Target, a TFIIS-type domain-containing protein from a Candidatus Aenigmatarchaeota archaeon: MTLEYITMREMENSKGEVKGRIRIMKTKEETSAMVDITCPECGYNEKRREEWREPFVTGLKMKQAFFLKCSKCAYSVKMLKLKKEAAKKAKAAKK

Starting design, a 65-residue minibinder: QLPSFNEVVEIIARRFVRENGSATIQIKSSKPNRWEFDVDLDSGESYRYYIEKKDDYYIIYVKKN

Modelled complex:
């Protein structure tokens, strides 16, 4: 299996506490990614497959994002796929 | 026993998460036994890795971008 993409990130709940995390791993040979998520709101942990397309992977090439929901509570998140784009966006928002 | 390149990348990513809270890696190109990639952090910090596989070990070089 040829690794294409991996991201691991901590996630904050609504109180600003770092209580969640996510791991997304995609190989070139598979059409789905492995998603391992610990919800920062309720703590539910789940490992699942998400298809590497809408609605999980959304948006245009350099601004693609992941959309994920917790399977147990109302938590959802949209996070940029490429961190260089996230850093550019955060920098622009400061203006 | 020599880990696969994919296992080496996961080890690197886990270390950055442990120390910095995030790691994002996209493998854009690879050659037989040689790889380059950036490790991008949510902070905006970035590190360039150069990895070469030998028969019994990896050579890993890293610099801060």
């Amino acid at each position: 299996m040829t690794l294409e993409y991996i991201t691991m990130r901590e996630m904050e709940n609504s109180k600003g506490e770092v209580k969640g995390r996510i791991r997304i791993m995609k190989t070139k040979e598979e059409t789905s990614a492995m998603v391992d998520i610990t919800c920062p709101e309720c703590g539910y942990n789940e490992k699942r497959r998400e298809e590497w397309r809408e609605p999980f992977v959304t948006g245009l090439k350099m601004k693609q994002a992941f959309f994920l929901k917790c399977s147990k509570c109302a938590y959802s998140v949209k996070m940029l796929k490429l961190k260089k784009e996230a850093a550019k966006k955060a920098k622009a928002a400061k203006k | 026993q020599l880990p696969s390149f994919n296992e080496v990348v996961e080890i690197i990513a886990r270390r950055f998460v442990r120390e910095n809270g995030s790691a994002t890696i996209q493998i854009k190109s690879s050659k037989p036994n040689r790889w380059e990639f950036d490790v991008d952090l949510d902070s905006g910090e970035s590190y360039r890795y150069y990895i070469e596989k030998k028969d019994d070990y990896y050579i890993i070089y890293v610099k801060k971008n």

The site comprises the target's N-terminal loop (M1 to L3), the strand from E4 to E10, the nearby strand residues R23 and M25, and a mostly helical stretch from K81 to K89. The binder's first strand pairs with the target's E4 to E10 strand, with its first helix alongside.

All structures and binding outcomes here are computed, not measured. Each design is compared with the baseline, the best design up to that point.

## Design 1

Problem: Binder E10, in the first helix, touches target I6 and M25 and forms a salt bridge with target R23. Evaluate the effect of E10->I on predicted affinity.

Solution: Predicted affinity increases, and this becomes the baseline. Isoleucine keeps only the M25 contact. A nonpolar side chain beside that methionine is apparently worth more than the salt bridge.

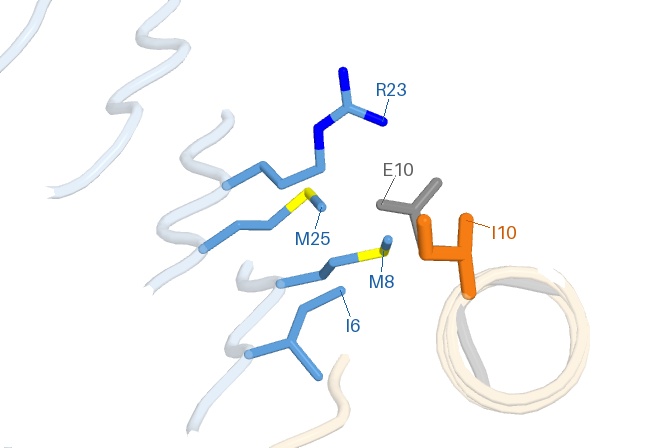
E10->I near target I6, M8, R23 and M25, with the old side chain gray, the new one orange and target residues blue. In every panel, a dashed line is a polar contact in that particular model; the discussion ignores those that don't recur across predictions.

## Design 2

Problem: Binder I27, in the first strand, rests against target L3 and E4 and shares a backbone hydrogen bond with E4. How does I27->G affect modelled recognition?

Solution: Modelled recognition suffers badly. The backbone bond survives, but the side-chain contacts vanish, and binder N6 loses its hold on target M1 and L3. Glycine probably leaves a cavity and loosens the strand.

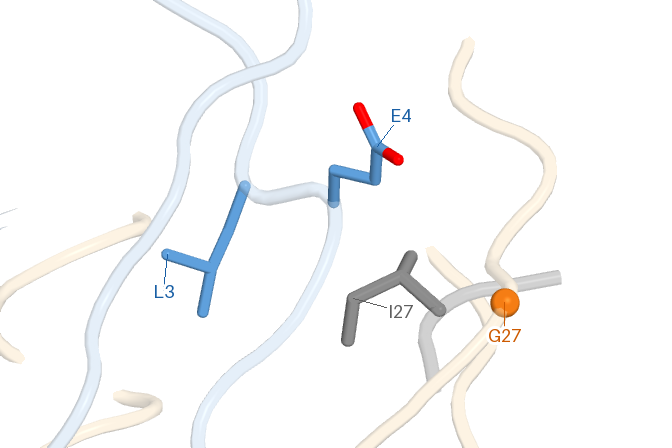
I27->G beside target L3 and E4.

## Design 3

Problem: Binder I10 lies against target M25. Predicted gain, loss or no change from I10->S?

Solution: A large predicted loss. Serine only grazes target I6, while binder N6 lets go of target L3 and binder Q26 of target K81. Serine seems too short and polar to replace the M25 contact.

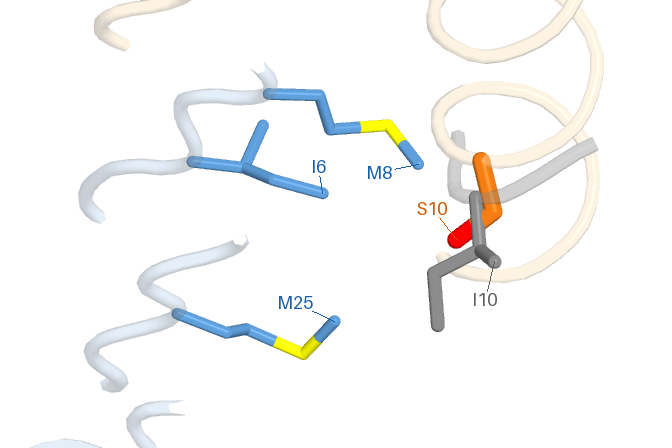
I10->S near target I6, M8 and M25.

## Design 4

Problem: Binder I25, in the first strand, meets target I6 through both backbone hydrogen bonding and side-chain contact. Characterise the predicted outcome of I25->D.

Solution: Predicted binding is severely impaired, and no reliable bound arrangement emerges. Burying a charge beside I6 is probably costly, and aspartate also suits strands poorly.

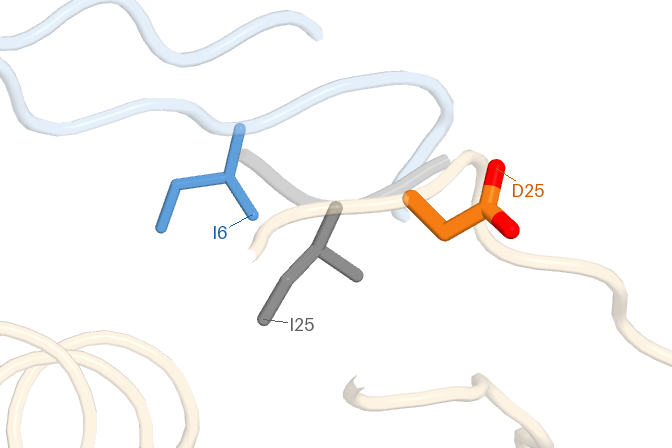
I25->D beside target I6.

## Design 5

Problem: Binder I25 still pairs with and leans on target I6. Evaluate the effect of I25->V on predicted affinity.

Solution: Predicted affinity decreases. Valine keeps both kinds of contact, but hydrogen bonds disappear between binder N6 and target M1 and L3, and between binder Q26 and target K81. The shorter side chain may subtly change how this baseline sits.

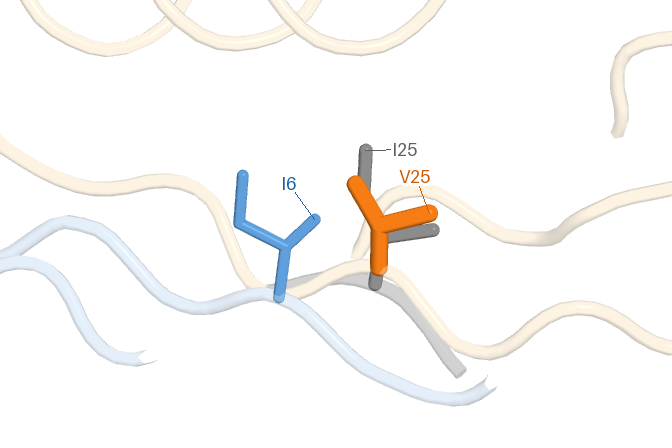
I25->V beside target I6.

## Design 6

Problem: Binder I10 contacts target M25. What does I10->A do to modelled recognition?

Solution: Modelled recognition suffers greatly. Alanine merely brushes target M8, and the same N6 and Q26 contacts are lost as with serine. Being nonpolar is apparently insufficient without the bulk to reach M25.

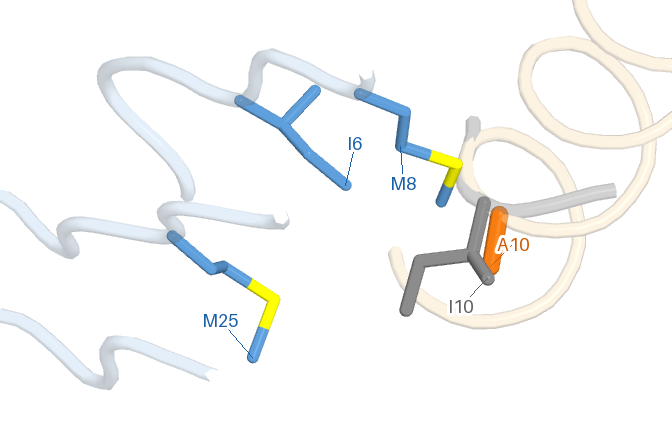
I10->A near target I6, M8 and M25.

## Design 7

Problem: Binder A23, in the first strand, hydrogen-bonds through its backbone to target T7 and M8. Predicted gain, loss or no change from A23->V?

Solution: A predicted gain, so V23 joins I10 in the baseline. Valine keeps those bonds and adds side-chain contact with M8, while binder S22 settles against target R9. The extra nonpolar contact and valine's preference for strands likely outweigh the hydrogen bonds lost from binder N6 and Q26.

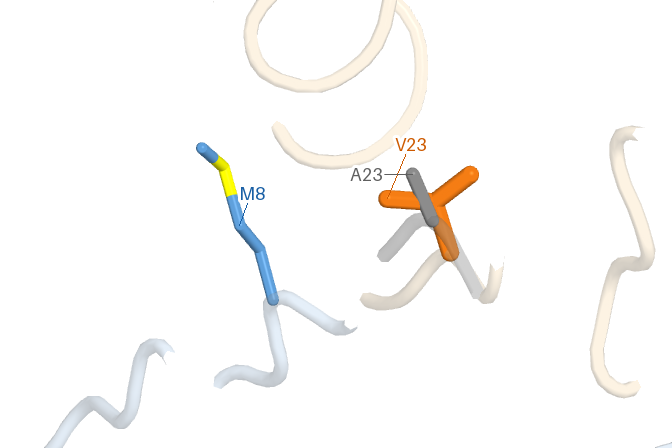
A23->V beside target M8.

## Design 8

Problem: Binder I11, in the first helix, makes no lasting contact with the target. Characterise the predicted outcome of I11->L.

Solution: Predicted binding is essentially unchanged, and the baseline stays. Leucine does not engage the target either, so this conservative swap probably has little to disturb.

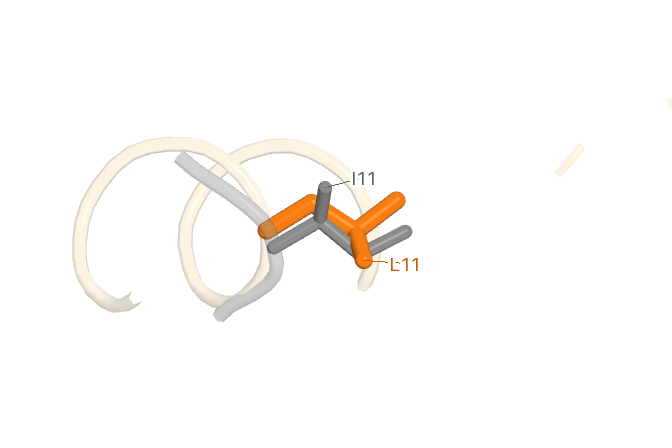
I11->L, with no target residue close enough to draw.

## Design 9

Problem: Binder I25 is backbone-paired with target I6 and touches its side chain. Evaluate the effect of I25->N on predicted affinity.

Solution: Predicted affinity falls sharply, with no dependable placement of the binder. Asparagine is neutral, so charge alone is unlikely to explain the aspartate result. Polarity and weak strand preference fit both.

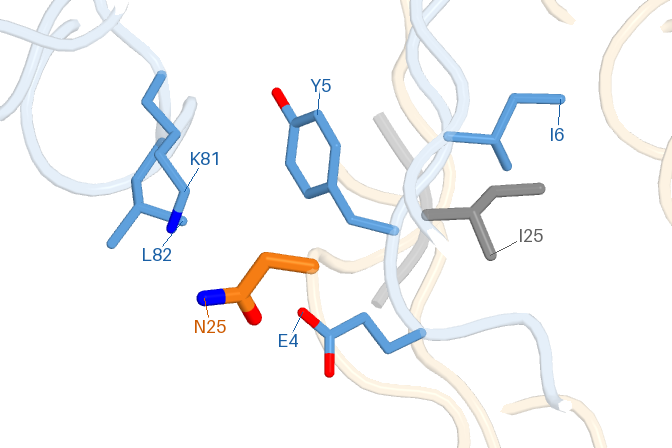
I25->N laid onto the baseline's pose, near target E4, Y5, I6, K81 and L82.

## Design 10

Problem: Starting again from binder I25 against target I6, how does I25->T affect modelled recognition?

Solution: Modelled recognition suffers heavily. The backbone bond remains and binder D40 gains a salt bridge with target K84, but side-chain contact with I6 goes. Threonine is valine-shaped and comfortable in strands, which points to its polar hydroxyl as the trouble.

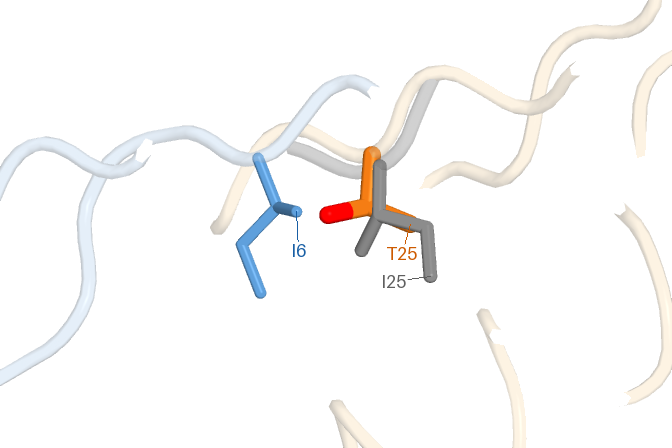
I25->T beside target I6.

## Design 11

Problem: Binder L41, in the second strand, only skims target K83. Predicted gain, loss or no change from L41->Y?

Solution: A large predicted loss. Tyrosine just reaches target L82, and the binder shifts. Binder S22 and Q26 find new contacts, but binder I10 leaves target M25, and binder A13 and R14 leave target M8. The bulky ring may force a position that pulls the helix away.

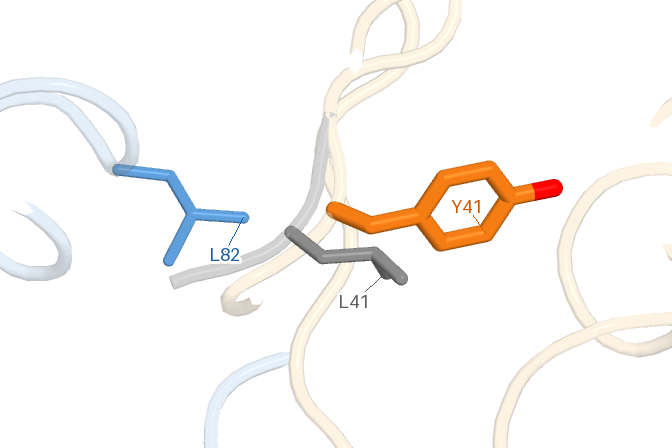
L41->Y near target L82.

## Design 12

Problem: Binder Q26, in the first strand, lies against target L82. Characterise the predicted outcome of Q26->K.

Solution: Predicted binding is impaired. Lysine rests on target Y5 instead, and binder A13 loses target M8. New contacts from binder V17 to target E10 and binder D42 to target R9 do not compensate. Positive charge may be unwelcome near the target's lysine-rich stretch.

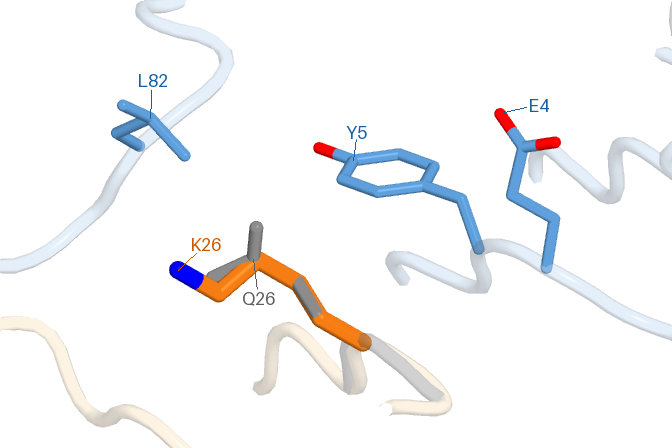
Q26->K near target E4, Y5 and L82.

## Design 13

Problem: Binder R14, in the first helix, touches target M8 and sits near the like-charged target R23. Evaluate the effect of R14->K on predicted affinity.

Solution: There is no discernible effect on predicted affinity, so R14 stays. Lysine preserves both the M8 contact and the nearby positive charge, presumably leaving the balance as it was.

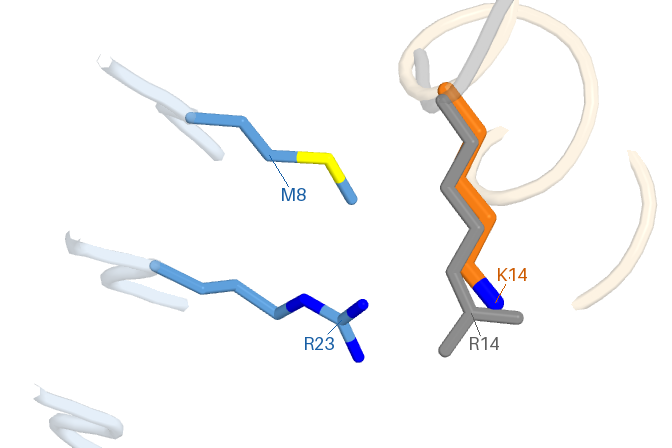
R14->K near target M8 and R23.

## Design 14

Problem: Binder V23 bonds through its backbone to target T7 and M8 and nestles against M8. How does V23->E affect modelled recognition?

Solution: Modelled recognition suffers markedly. Glutamate keeps the backbone bonds, touches T7 and adds a hydrogen bond to M8's backbone. However, positions 13, 14 and 23 of the binder lose their packing around M8, and binder G21 unpairs from target E10. The charge probably disrupts a nonpolar cluster.

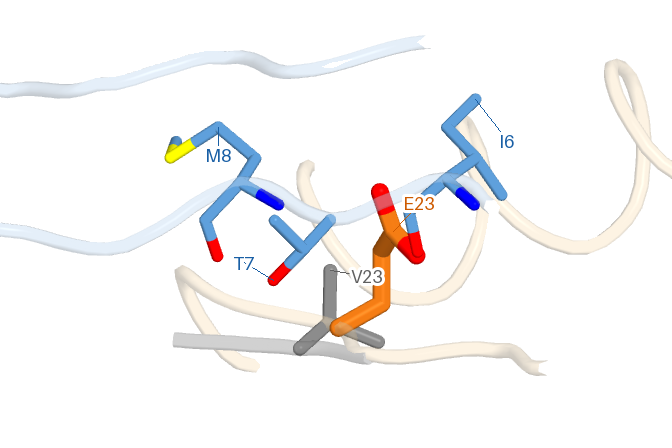
V23->E near target I6, T7 and M8.

## Design 15

Problem: Binder I25 contacts target I6 by backbone and side chain, in a baseline that now includes V23. Predicted gain, loss or no change from I25->V?

Solution: No real predicted change, and I25 stays. Valine keeps the backbone bond but loses side-chain contact with I6. The local contacts do not explain why it costs less than in Design 5, although the outcome evidently depends on whether V23 is present.

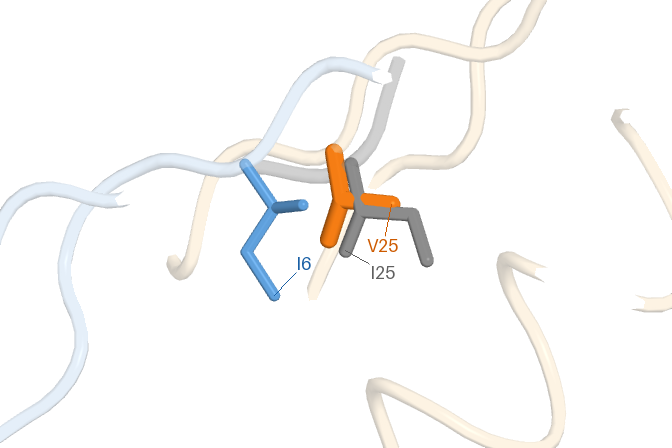
I25->V beside target I6.

## Design 16

Problem: Binder S22, in the first strand, touches target R9 and hydrogen-bonds to target K83. Characterise the predicted outcome of S22->L.

Solution: Predicted binding is impaired. Leucine lies against both residues but cannot make the hydrogen bond. A small polar side chain likely suits these charged neighbours better.

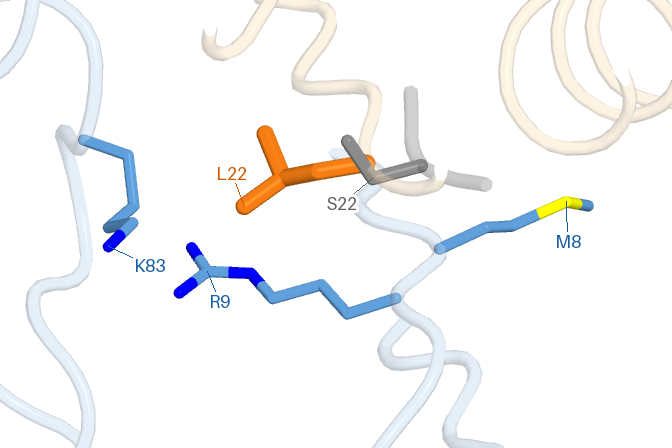
S22->L near target M8, R9 and K83.

## Design 17

Problem: Binder T24, in the first strand, touches target Y5 and T7 and hydrogen-bonds to target T7 and R9. Evaluate the effect of T24->D on predicted affinity.

Solution: Predicted affinity increases, and D24 enters the baseline. Aspartate forms a salt bridge with target R9, hydrogen-bonds to target Y5, T7 and the L82 backbone, and touches Y5 and L82. Binder Q26 trades target L82 for the E4 backbone, and binder D42 swaps target K83 for K89. This face of the strand offers hydrogen-bond donors and positive charge, which likely explains why aspartate fits here but not at position 25.

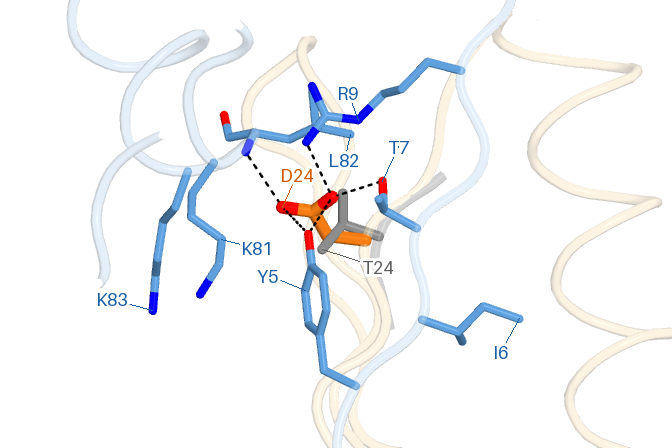
T24->D among target Y5, T7, R9 and L82.

## What this target wants

Design 17 is the best overall, carrying E10->I, A23->V and T24->D. Its modelled interface is confident, and it is predicted to bind far better than the start.

Final sequence: QLPSFNEVVIIIARRFVRENGSVDIQIKSSKPNRWEFDVDLDSGESYRYYIEKKDDYYIIYVKKN

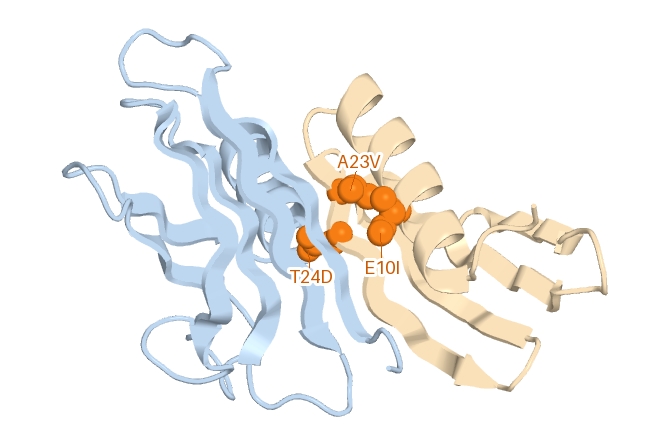
The final complex, with the target pale blue, the binder pale orange and side chains that differ from the start as orange spheres.

The predictions favor a binder strand paired with the target's E4 to E10 strand and presenting two different faces. The nonpolar face needs valine at 23 against target M8, isoleucine at 25 against target I6, and isoleucine at 27 against target L3. The binder's helix completes this face, with a bulky nonpolar residue at 10 on target M25, V9 on target L3, and A13, V17 and arginine or lysine at 14 around target M8.

On the polar face, the predictions favor aspartate at 24 by target R9, serine over leucine at 22, and glutamine over lysine at 26. They disfavor small residues at 10, glycine at 27, glutamate at 23, polar residues at 25 and tyrosine at 41. Valine at 25 is tolerated only in the baseline carrying V23.